The target is a DUF4439 domain-containing protein.

Target sequence: MNESEALRWRIWLELELEAVWLYPVIGARFDALHAAATAAHEEHSDLRDALVSVLADADIEPPGPLVSYEVGDLDSVEDAQDVAAGLEQRLCASIAALTGEVDGEERERVVRELRATAVRAASWGAAPQPFPGLG

Starting nanobody, numbered sequentially along the chain: QLQLVETGGGLVKPGGSLRLSCVVSGFSISTSFMAWVRQAPGKELEWVSDINQAENSIYYADSVKGRFTISTDNAKNTLYLQMSSLKPEDTAVYYCARFVFSPDDFESYWGQGTQVTVSS

Predicted starting complex, target first:
Amino acid sequence: MNESEALRWRIWLELELEAVWLYPVIGARFDALHAAATAAHEEHSDLRDALVSVLADADIEPPGPLVSYEVGDLDSVEDAQDVAAGLEQRLCASIAALTGEVDGEERERVVRELRATAVRAASWGAAPQPFPGLG
Amino acid sequence: QLQLVETGGGLVKPGGSLRLSCVVSGFSISTSFMAWVRQAPGKELEWVSDINQAENSIYYADSVKGRFTISTDNAKNTLYLQMSSLKPEDTAVYYCARFVFSPDDFESYWGQGTQVTVSS
Repeated sequence: MNESEALRWRIWLELELEAVWLYPVIGARFDALHAAATAAHEEHSDLRDALVSVLADADIEPPGPLVSYEVGDLDSVEDAQDVAAGLEQRLCASIAALTGEVDGEERERVVRELRATAVRAASWGAAPQPFPGLG
Repeated sequence: QLQLVETGGGLVKPGGSLRLSCVVSGFSISTSFMAWVRQAPGKELEWVSDINQAENSIYYADSVKGRFTISTDNAKNTLYLQMSSLKPEDTAVYYCARFVFSPDDFESYWGQGTQVTVSS
């Protein structure tokens, strides 16, 4: 694994660690988002574990979580949706960048996760609403 | 102005077939990563299929593999989903989507969706 690829795996894992922190906070604060936040937390926890294994298998020290993250306002359901959607969009960009560094079966796994993340971003409202092509 | 418009949905009996169409404007599907994504009642969005002509790649979810076929008509700037052997669990709103990847950005564009109902 070269330095460019390793950097992309690390950036992805750092964002997953932020997601693992964020979603329990959202779920605890907003009953309306509890089910969606719980599901997202489980998915990101699995991804965190998988990425830790990828880096460990390459003899690369995985980054650890921060104590907390600066994510902006979480004062309303709309704030929480915007924060979550923004994080999923940053994850999409990071995962998409990694697809250029990997090939074969590894690339297929990364693109599968990109698809899942793109769907999650849309579900939290990251894309322009269900009709993004309408001006 | 960029637009994606899905058509072809409707009511069909189990075992039946439908062909969905997505007519796009404002960009060319021949150079785009295009997808079909669906949402069943009360369920999360589910990725169904995608096509990336620049990389000569096609993907199908396991739930639809062998029953659905994604295709394009570049001259008409139209994406298709041919659905056969339809099951009640295929009942959903089907969205056409375009994805744009770059190293520091990710954009998605979605149509309004078309309803597919598979019922006796």

All structures and effects on binding described here are computed predictions, not measurements.

Problem: True or false: the variant carrying F33W and N56G would outperform the starting nanobody in binding the target.

Solution: True, it is predicted to bind better. In the binder's CDR1 loop, F33 has no lasting contact, whereas W33 rests against target L114, probably because its larger ring reaches further. Position 56 in CDR2 stays out of contact. As the binder shifts, its Y95 meets target P128 and its F101 leaves target L114. Both mutations are kept, forming the baseline.

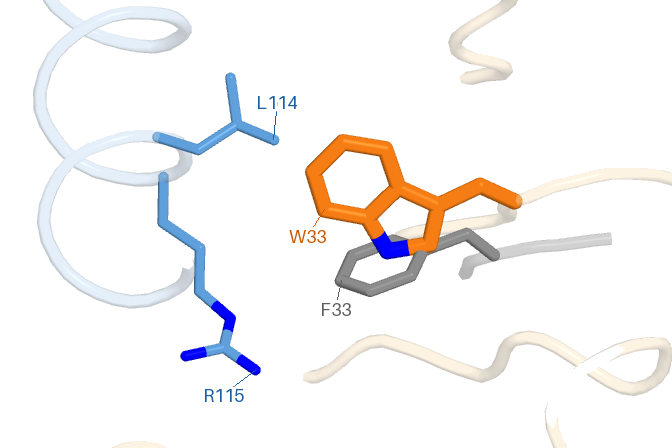
F33W beside target L114 and R115, with the old side chain gray, the new one orange and target residues blue. Dashes in these pictures mark polar contacts in a single prediction; the discussion ignores those that don't recur across predictions.

Problem: Relative to the baseline, is the variant with F101M and D105E a tighter or a looser binder?

Solution: Tighter, by prediction. Both mutations lie in CDR3. Flexible M101 sits against target A96 as the phenylalanine did, and E105, like the shorter aspartate, only grazes target A93. The binder moves, bringing its framework L45 onto target V119 and taking its Y95 off target P128. These contacts do not clearly explain the gain. Both mutations join the baseline.

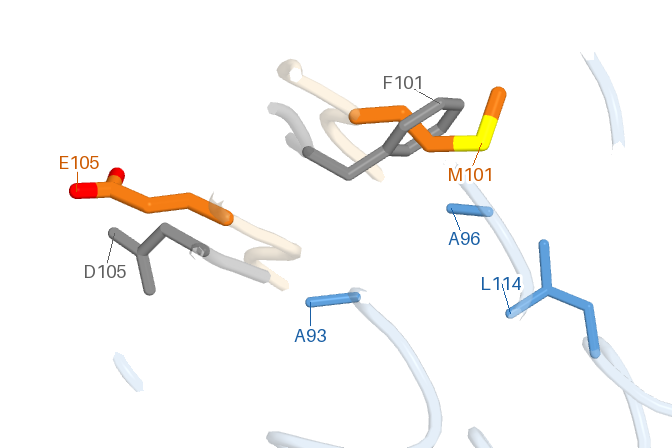
F101M and D105E with target A93, A96 and L114.

Problem: Indicate whether combining W33S, E55I, F99M and Y109R raises, lowers or preserves binding.

Solution: It sharply lowers predicted binding, and the baseline stands. The variant cannot be placed reliably, so its contacts are unknown. Serine lacks the ring that meets target L114, and isoleucine cannot keep the salt bridge from CDR2's E55 to target R107. Those losses seem likelier causes than the CDR3 changes, where F99 and Y109 have little or no contact to lose.

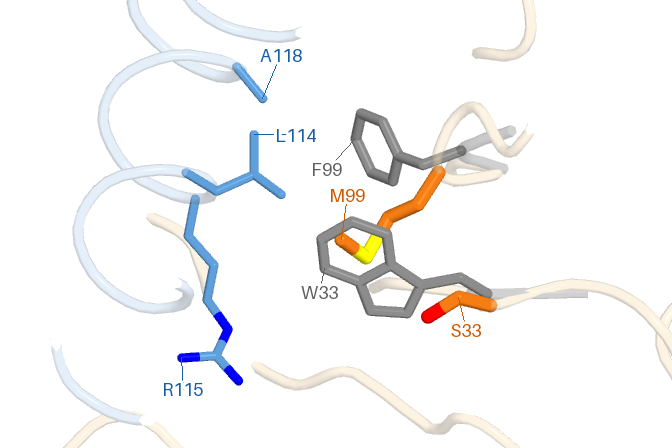
W33S and F99M laid onto the baseline's pose, with target L114, R115 and A118.

Problem: If I introduce D104G and E105D, does binding go down?

Solution: No, predicted binding holds about steady. One CDR3 acid is removed and its neighbour shortened, yet both positions still just brush target A93. Neither side chain appears to contribute much, and the baseline is unchanged.

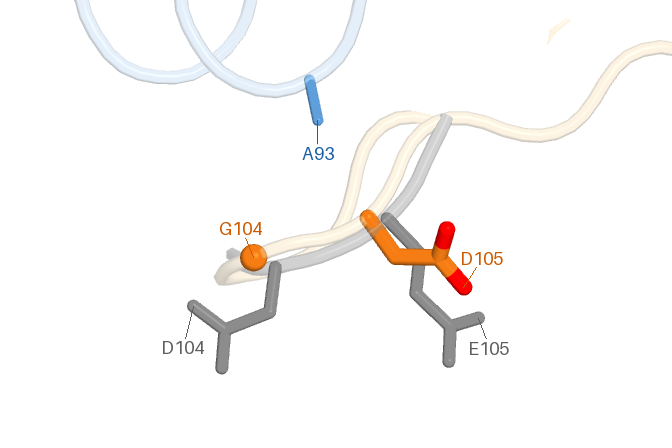
D104G and E105D near target A93.

Problem: Which better describes the variant with W33I, E55Y, F99L and M101Y: a stronger binder than the baseline, or a weaker one?

Solution: A much weaker one, as modelled, so it is dropped. The binder's I33 does not reach target L114, and Y55 lies against target R107 without the charge for a salt bridge. Y101 keeps contact with target A96, while L99 loses a faint touch on A118. The binder also shifts, separating its L45 and F106 from target V119 and A118 respectively. Several losses probably add up.

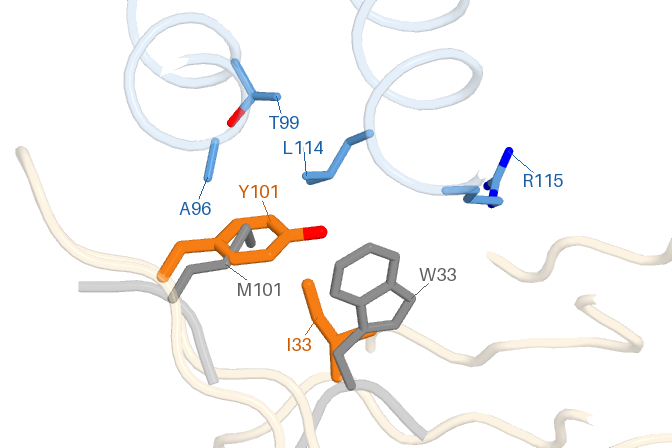
M101Y and W33I with target A96, T99, L114 and R115.

Problem: True or false: the variant with S28T, W33L, M34V and M101I would outperform the baseline.

Solution: False, it is predicted to fall far short and is not kept. In CDR1, positions 28 and 34 stay out of contact, while L33 gives up tryptophan's hold on target L114. I101 still meets target A96. In the altered pose, binder D104 gains a salt bridge to target R8, apparently too little to offset the missing ring.

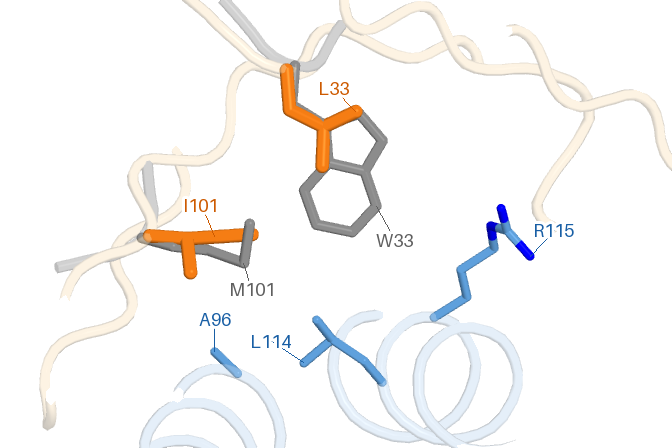
M101I and W33L with target A96, L114 and R115.

Problem: Relative to the baseline, is the variant with W33S and E107R a tighter or a looser binder?

Solution: Far looser, by prediction, so the baseline stays. Small, polar S33 loses the hydrophobic contact with target L114, the most visible explanation. Binder position 107 in CDR3 has no stable contact before or after, although this trial cannot rule out a cost from reversing its charge.

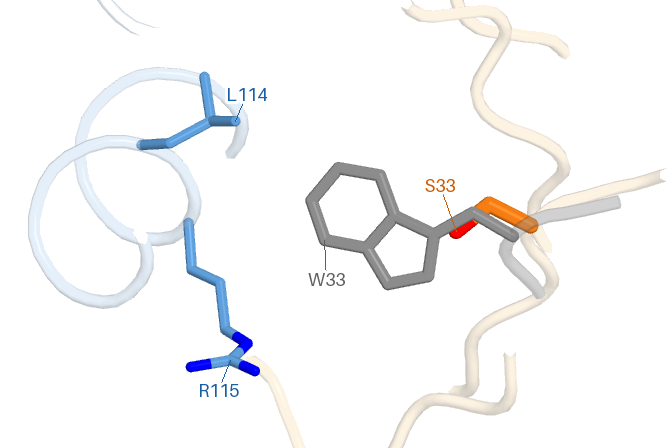
W33S beside target L114 and R115.

Problem: Indicate whether M34V, G56N, M101A and E105D together raise, lower or preserve binding.

Solution: They roughly preserve predicted binding, and none is adopted. Binder positions 34 and 56 remain out of contact, and 105 still skims target A93. Trimming M101 to alanine leaves only a light touch on target A96, and a shift takes binder L45 off target V119. Neither of those contacts seems essential.

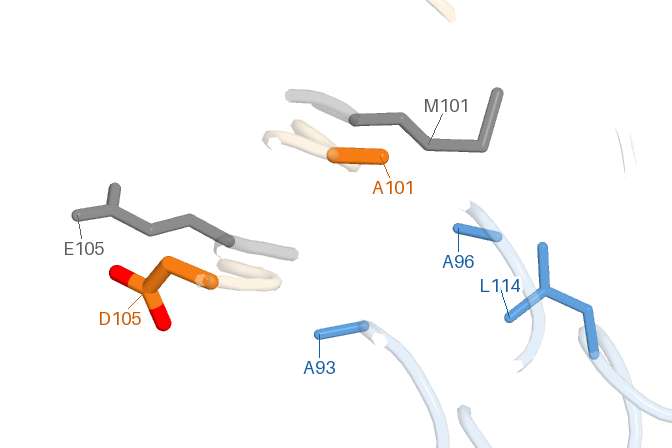
M101A and E105D with target A93, A96 and L114.

Problem: If I introduce E107M and S108T, does binding go down?

Solution: Yes, predicted binding drops, and the pair is set aside. Binder position 107 loses its charge and still makes no lasting contact. Next to it, branched T108 loses the serine's slight touch on target A126 and P128. In the framework, W110 gains target A127 while L45 leaves target V119. These small exchanges offer no clear explanation.

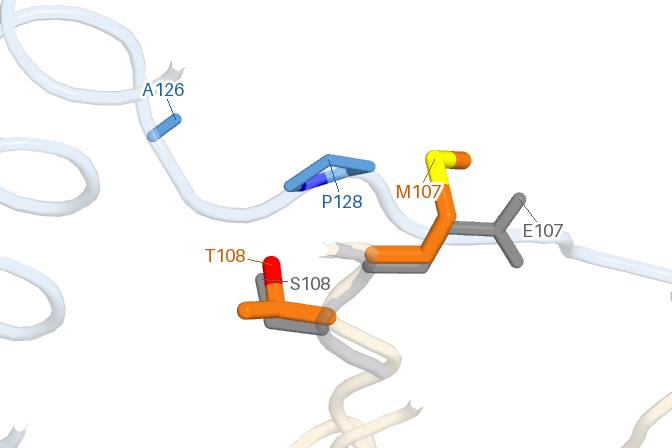
S108T and E107M with target A126 and P128.

Problem: Which better describes the variant with W33L and M101F: a stronger binder than the baseline, or a weaker one?

Solution: A weaker one, as computed, so the baseline holds. The pose changes, and binder positions 33 and 106 both lose target L114. The F101 ring now reaches that leucine as well as target A96, and binder W110 picks up target A127. Covering L114 from CDR3 may partly make up for the missing tryptophan.

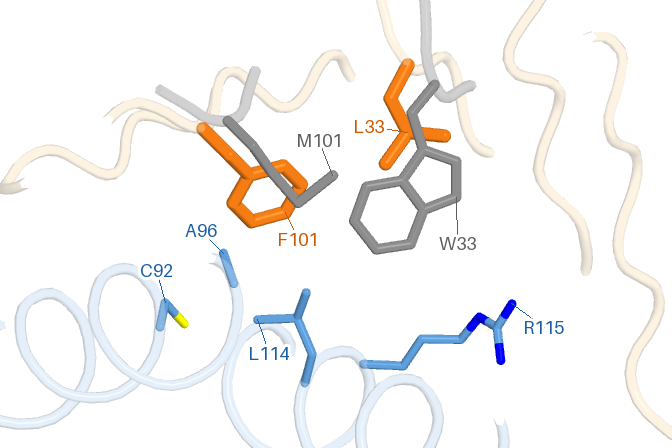
M101F and W33L with target C92, A96, L114 and R115.

Problem: True or false: the variant with D50F, F106Y, E107D and S108G would outperform the baseline.

Solution: False, it is expected to bind far worse and is discarded. No dependable pose emerges, so only the old contacts offer clues. D50F removes CDR2's salt bridge to target R115. F106Y adds a hydroxyl to a CDR3 ring nestled among target C92, A93, L114 and A118, a largely nonpolar patch. Either could be costly, whereas binder positions 107 and 108 have little contact between them.

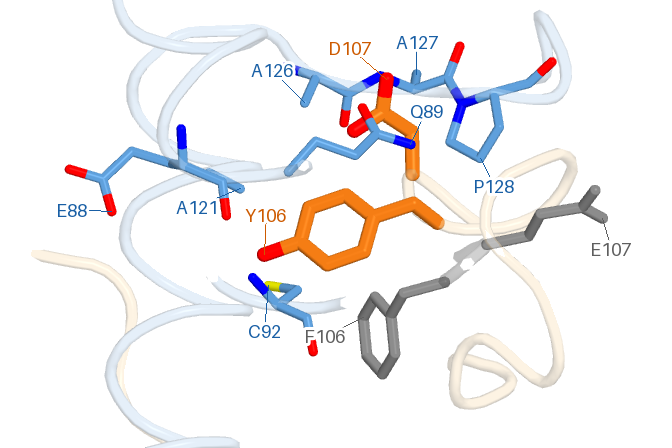
F106Y and E107D laid onto the baseline's pose, with target residues including Q89, C92, A126 and P128.

Problem: Relative to the baseline, is the variant with Y59K and F106W a tighter or a looser binder?

Solution: Much looser in the prediction, and neither mutation is kept. In CDR2, K59 lies against target R115 as the tyrosine did, but now sets one positive charge beside another. W106 retains target C92, A93, L114 and A118 yet loses a backbone hydrogen bond to Q89. The binder shifts, and its Y95 gains target P128. Charge repulsion, the bulkier ring or both may be responsible.

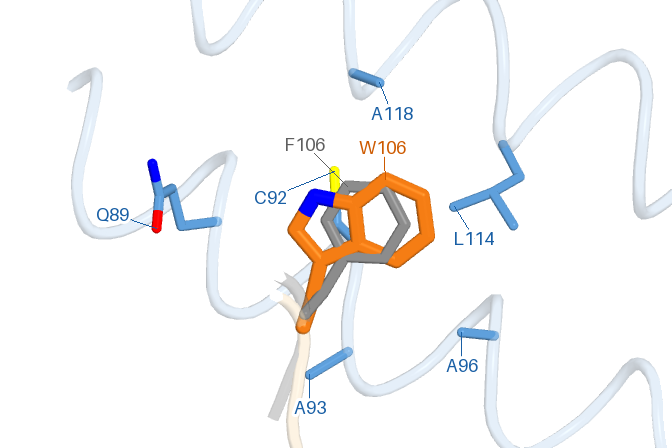
F106W among target Q89, C92, A93, A96, L114 and A118.

Problem: Indicate whether combining W33F, G56N, M101V and E105Y raises, lowers or preserves binding.

Solution: It greatly lowers modelled binding, leaving the baseline in place. F33 fails to hold target L114, suggesting that an aromatic ring alone is not enough there. V101 still meets target A96, Y105 only grazes target A93, and N56 stays clear. As the binder moves, its F106 settles against target Q89 and leaves L114 and A118, thinning the hydrophobic contact further.

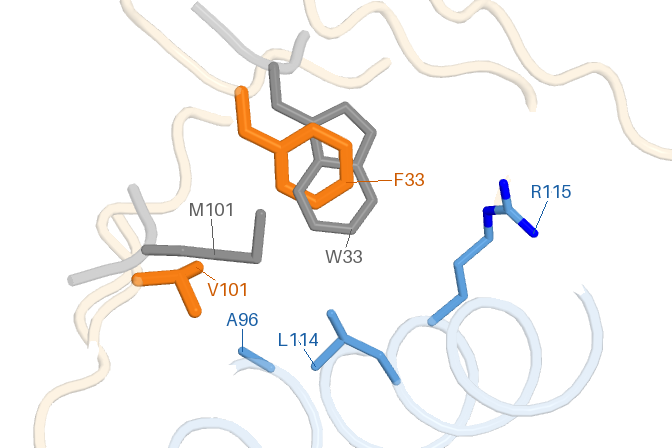
M101V and W33F with target A96, L114 and R115.

Problem: If I introduce Y59D, M101I, D104G and E105D, does binding go down?

Solution: No, predicted binding goes up, and all four mutations enter the baseline. D59 replaces tyrosine's packing with a salt bridge to target R115, which already pairs with binder D50. Branched I101 spans target A96 and L114. G104 and D105 only brush the target around A93.

The pose adjusts so that binder W33 also meets target V111 and R115, binder V37 takes over target V119 from L45, and binder F106 leaves target A93. Since D104G and E105D were about neutral in an earlier trial, Y59D and M101I are the likelier contributors, though their effects cannot be separated.

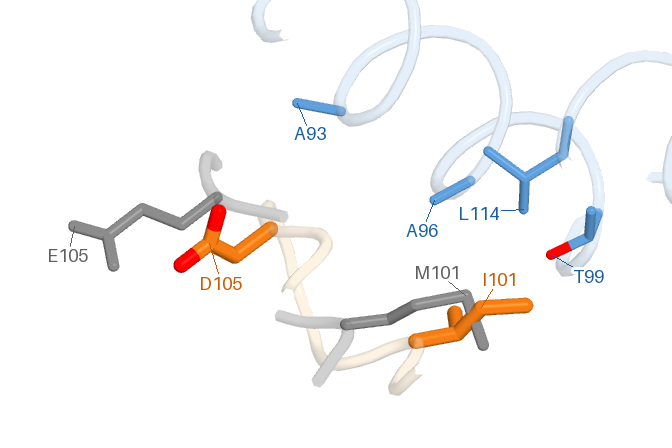
M101I and E105D with target A93, A96, T99 and L114.

Problem: Which better describes the variant with D50L and F106L: a stronger binder than the baseline, or a weaker one?

Solution: A far weaker one, by prediction, and it is rejected. Its placement is too uncertain to assign contacts. Uncharged L50 cannot form the salt bridge to target R115, and L106 offers less surface than the ring that covers target C92, A96, L114 and A118. Both changes plausibly hurt.

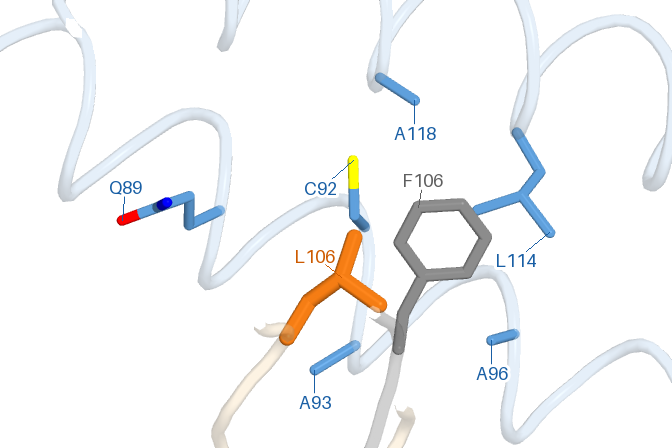
F106L among target Q89, C92, A93, A96, L114 and A118.

Problem: True or false: the variant with I101Y and S108F would outperform the baseline.

Solution: False, it is predicted to do much worse, so the baseline remains. Y101 keeps target A96 but trades L114 for a hydrogen bond to target R107. F108 reaches target A122, where the serine had no stable partner. Elsewhere, binder V37 loses target V119, binder F106 loses target A96, and binder L45 loses its backbone hydrogen bond to target S123. The two large rings may gain their contacts at the expense of the surrounding fit.

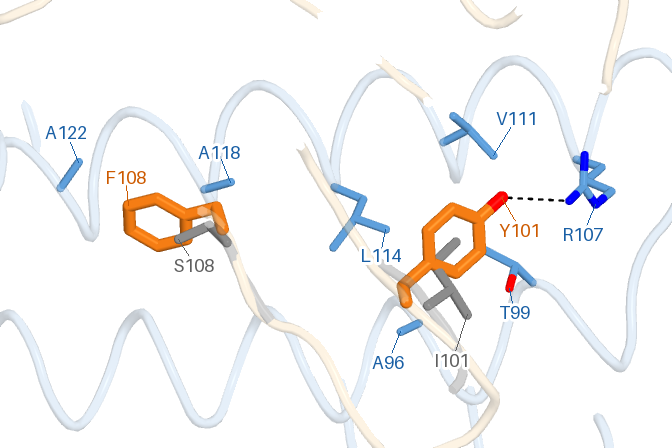
I101Y and S108F with target residues including A96, R107, L114 and A122.

Problem: Relative to the baseline, is the variant with W33R, F99L, S108M and Y109L a tighter or a looser binder?

Solution: Far looser, as modelled, and it is not carried forward. R33 keeps target V111 but loses L114 and brings positive charge close to R115, which probably repels it. In CDR3, L99 leaves target A118 and merely skims R115, L109 leaves target L134, and M108 adds only glancing contacts with target A118 and V119. The shift also pulls binder V37 off target V119 and binder F106 off target A96.

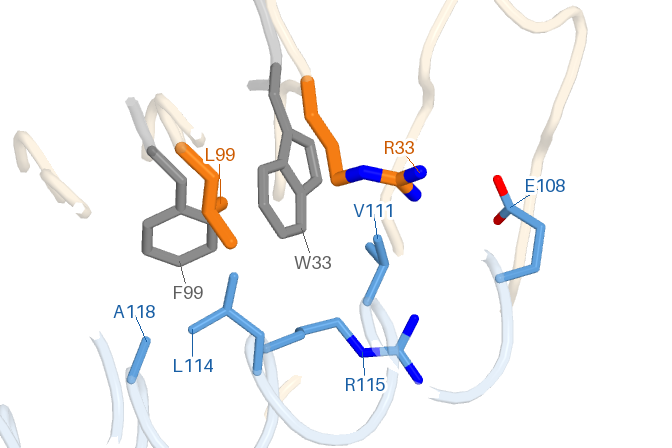
W33R and F99L with target E108, V111, L114, R115 and A118.

The best design overall is the baseline from the trial of Y59D, M101I, D104G and E105D. It differs from the start by F33W, N56G, Y59D, F101I and D104G, with position 105 back at aspartate. It is predicted to bind far better than the starting nanobody, through a confidently modelled interface.

Final sequence: QLQLVETGGGLVKPGGSLRLSCVVSGFSISTSWMAWVRQAPGKELEWVSDINQAEGSIDYADSVKGRFTISTDNAKNTLYLQMSSLKPEDTAVYYCARFVISPGDFESYWGQGTQVTVSS

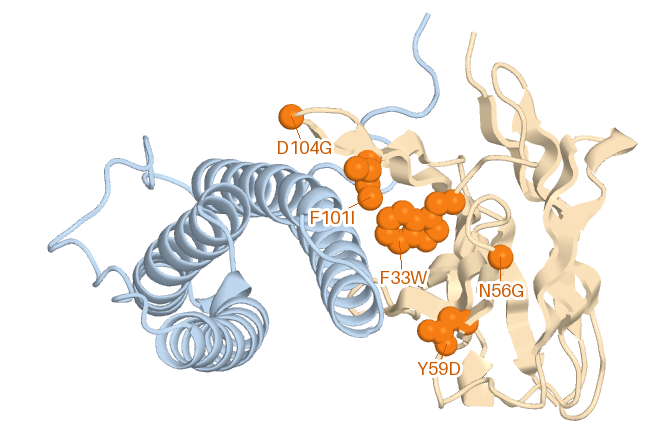
The whole final complex, with the target pale blue, the binder pale orange and side chains that differ from the start as orange spheres.

Against this target, the predictions favor a binder that covers the hydrophobic helical surface around L114 and pairs acids with the nearby arginines. On the binder, that means tryptophan at 33 against target V111, L114 and R115, and phenylalanine at 106 against target C92, A96, L114 and A118. Position 101 is more tolerant, with isoleucine reaching both A96 and L114 in the best design. Binder D50 and D59 pair with target R115, and E55 with target R107. The binder's F99, Y109 and framework residues V37, L45, W47, Y95 and W110 extend the packing, while positions 104 and 105 appear to matter little.

The predictions disfavor positive charge beside target R115 and added bulk that disturbs existing contacts. Every variant that replaces binder W33, D50, E55 or F106 fares worse, though always alongside other mutations, so these residues are the safest to keep.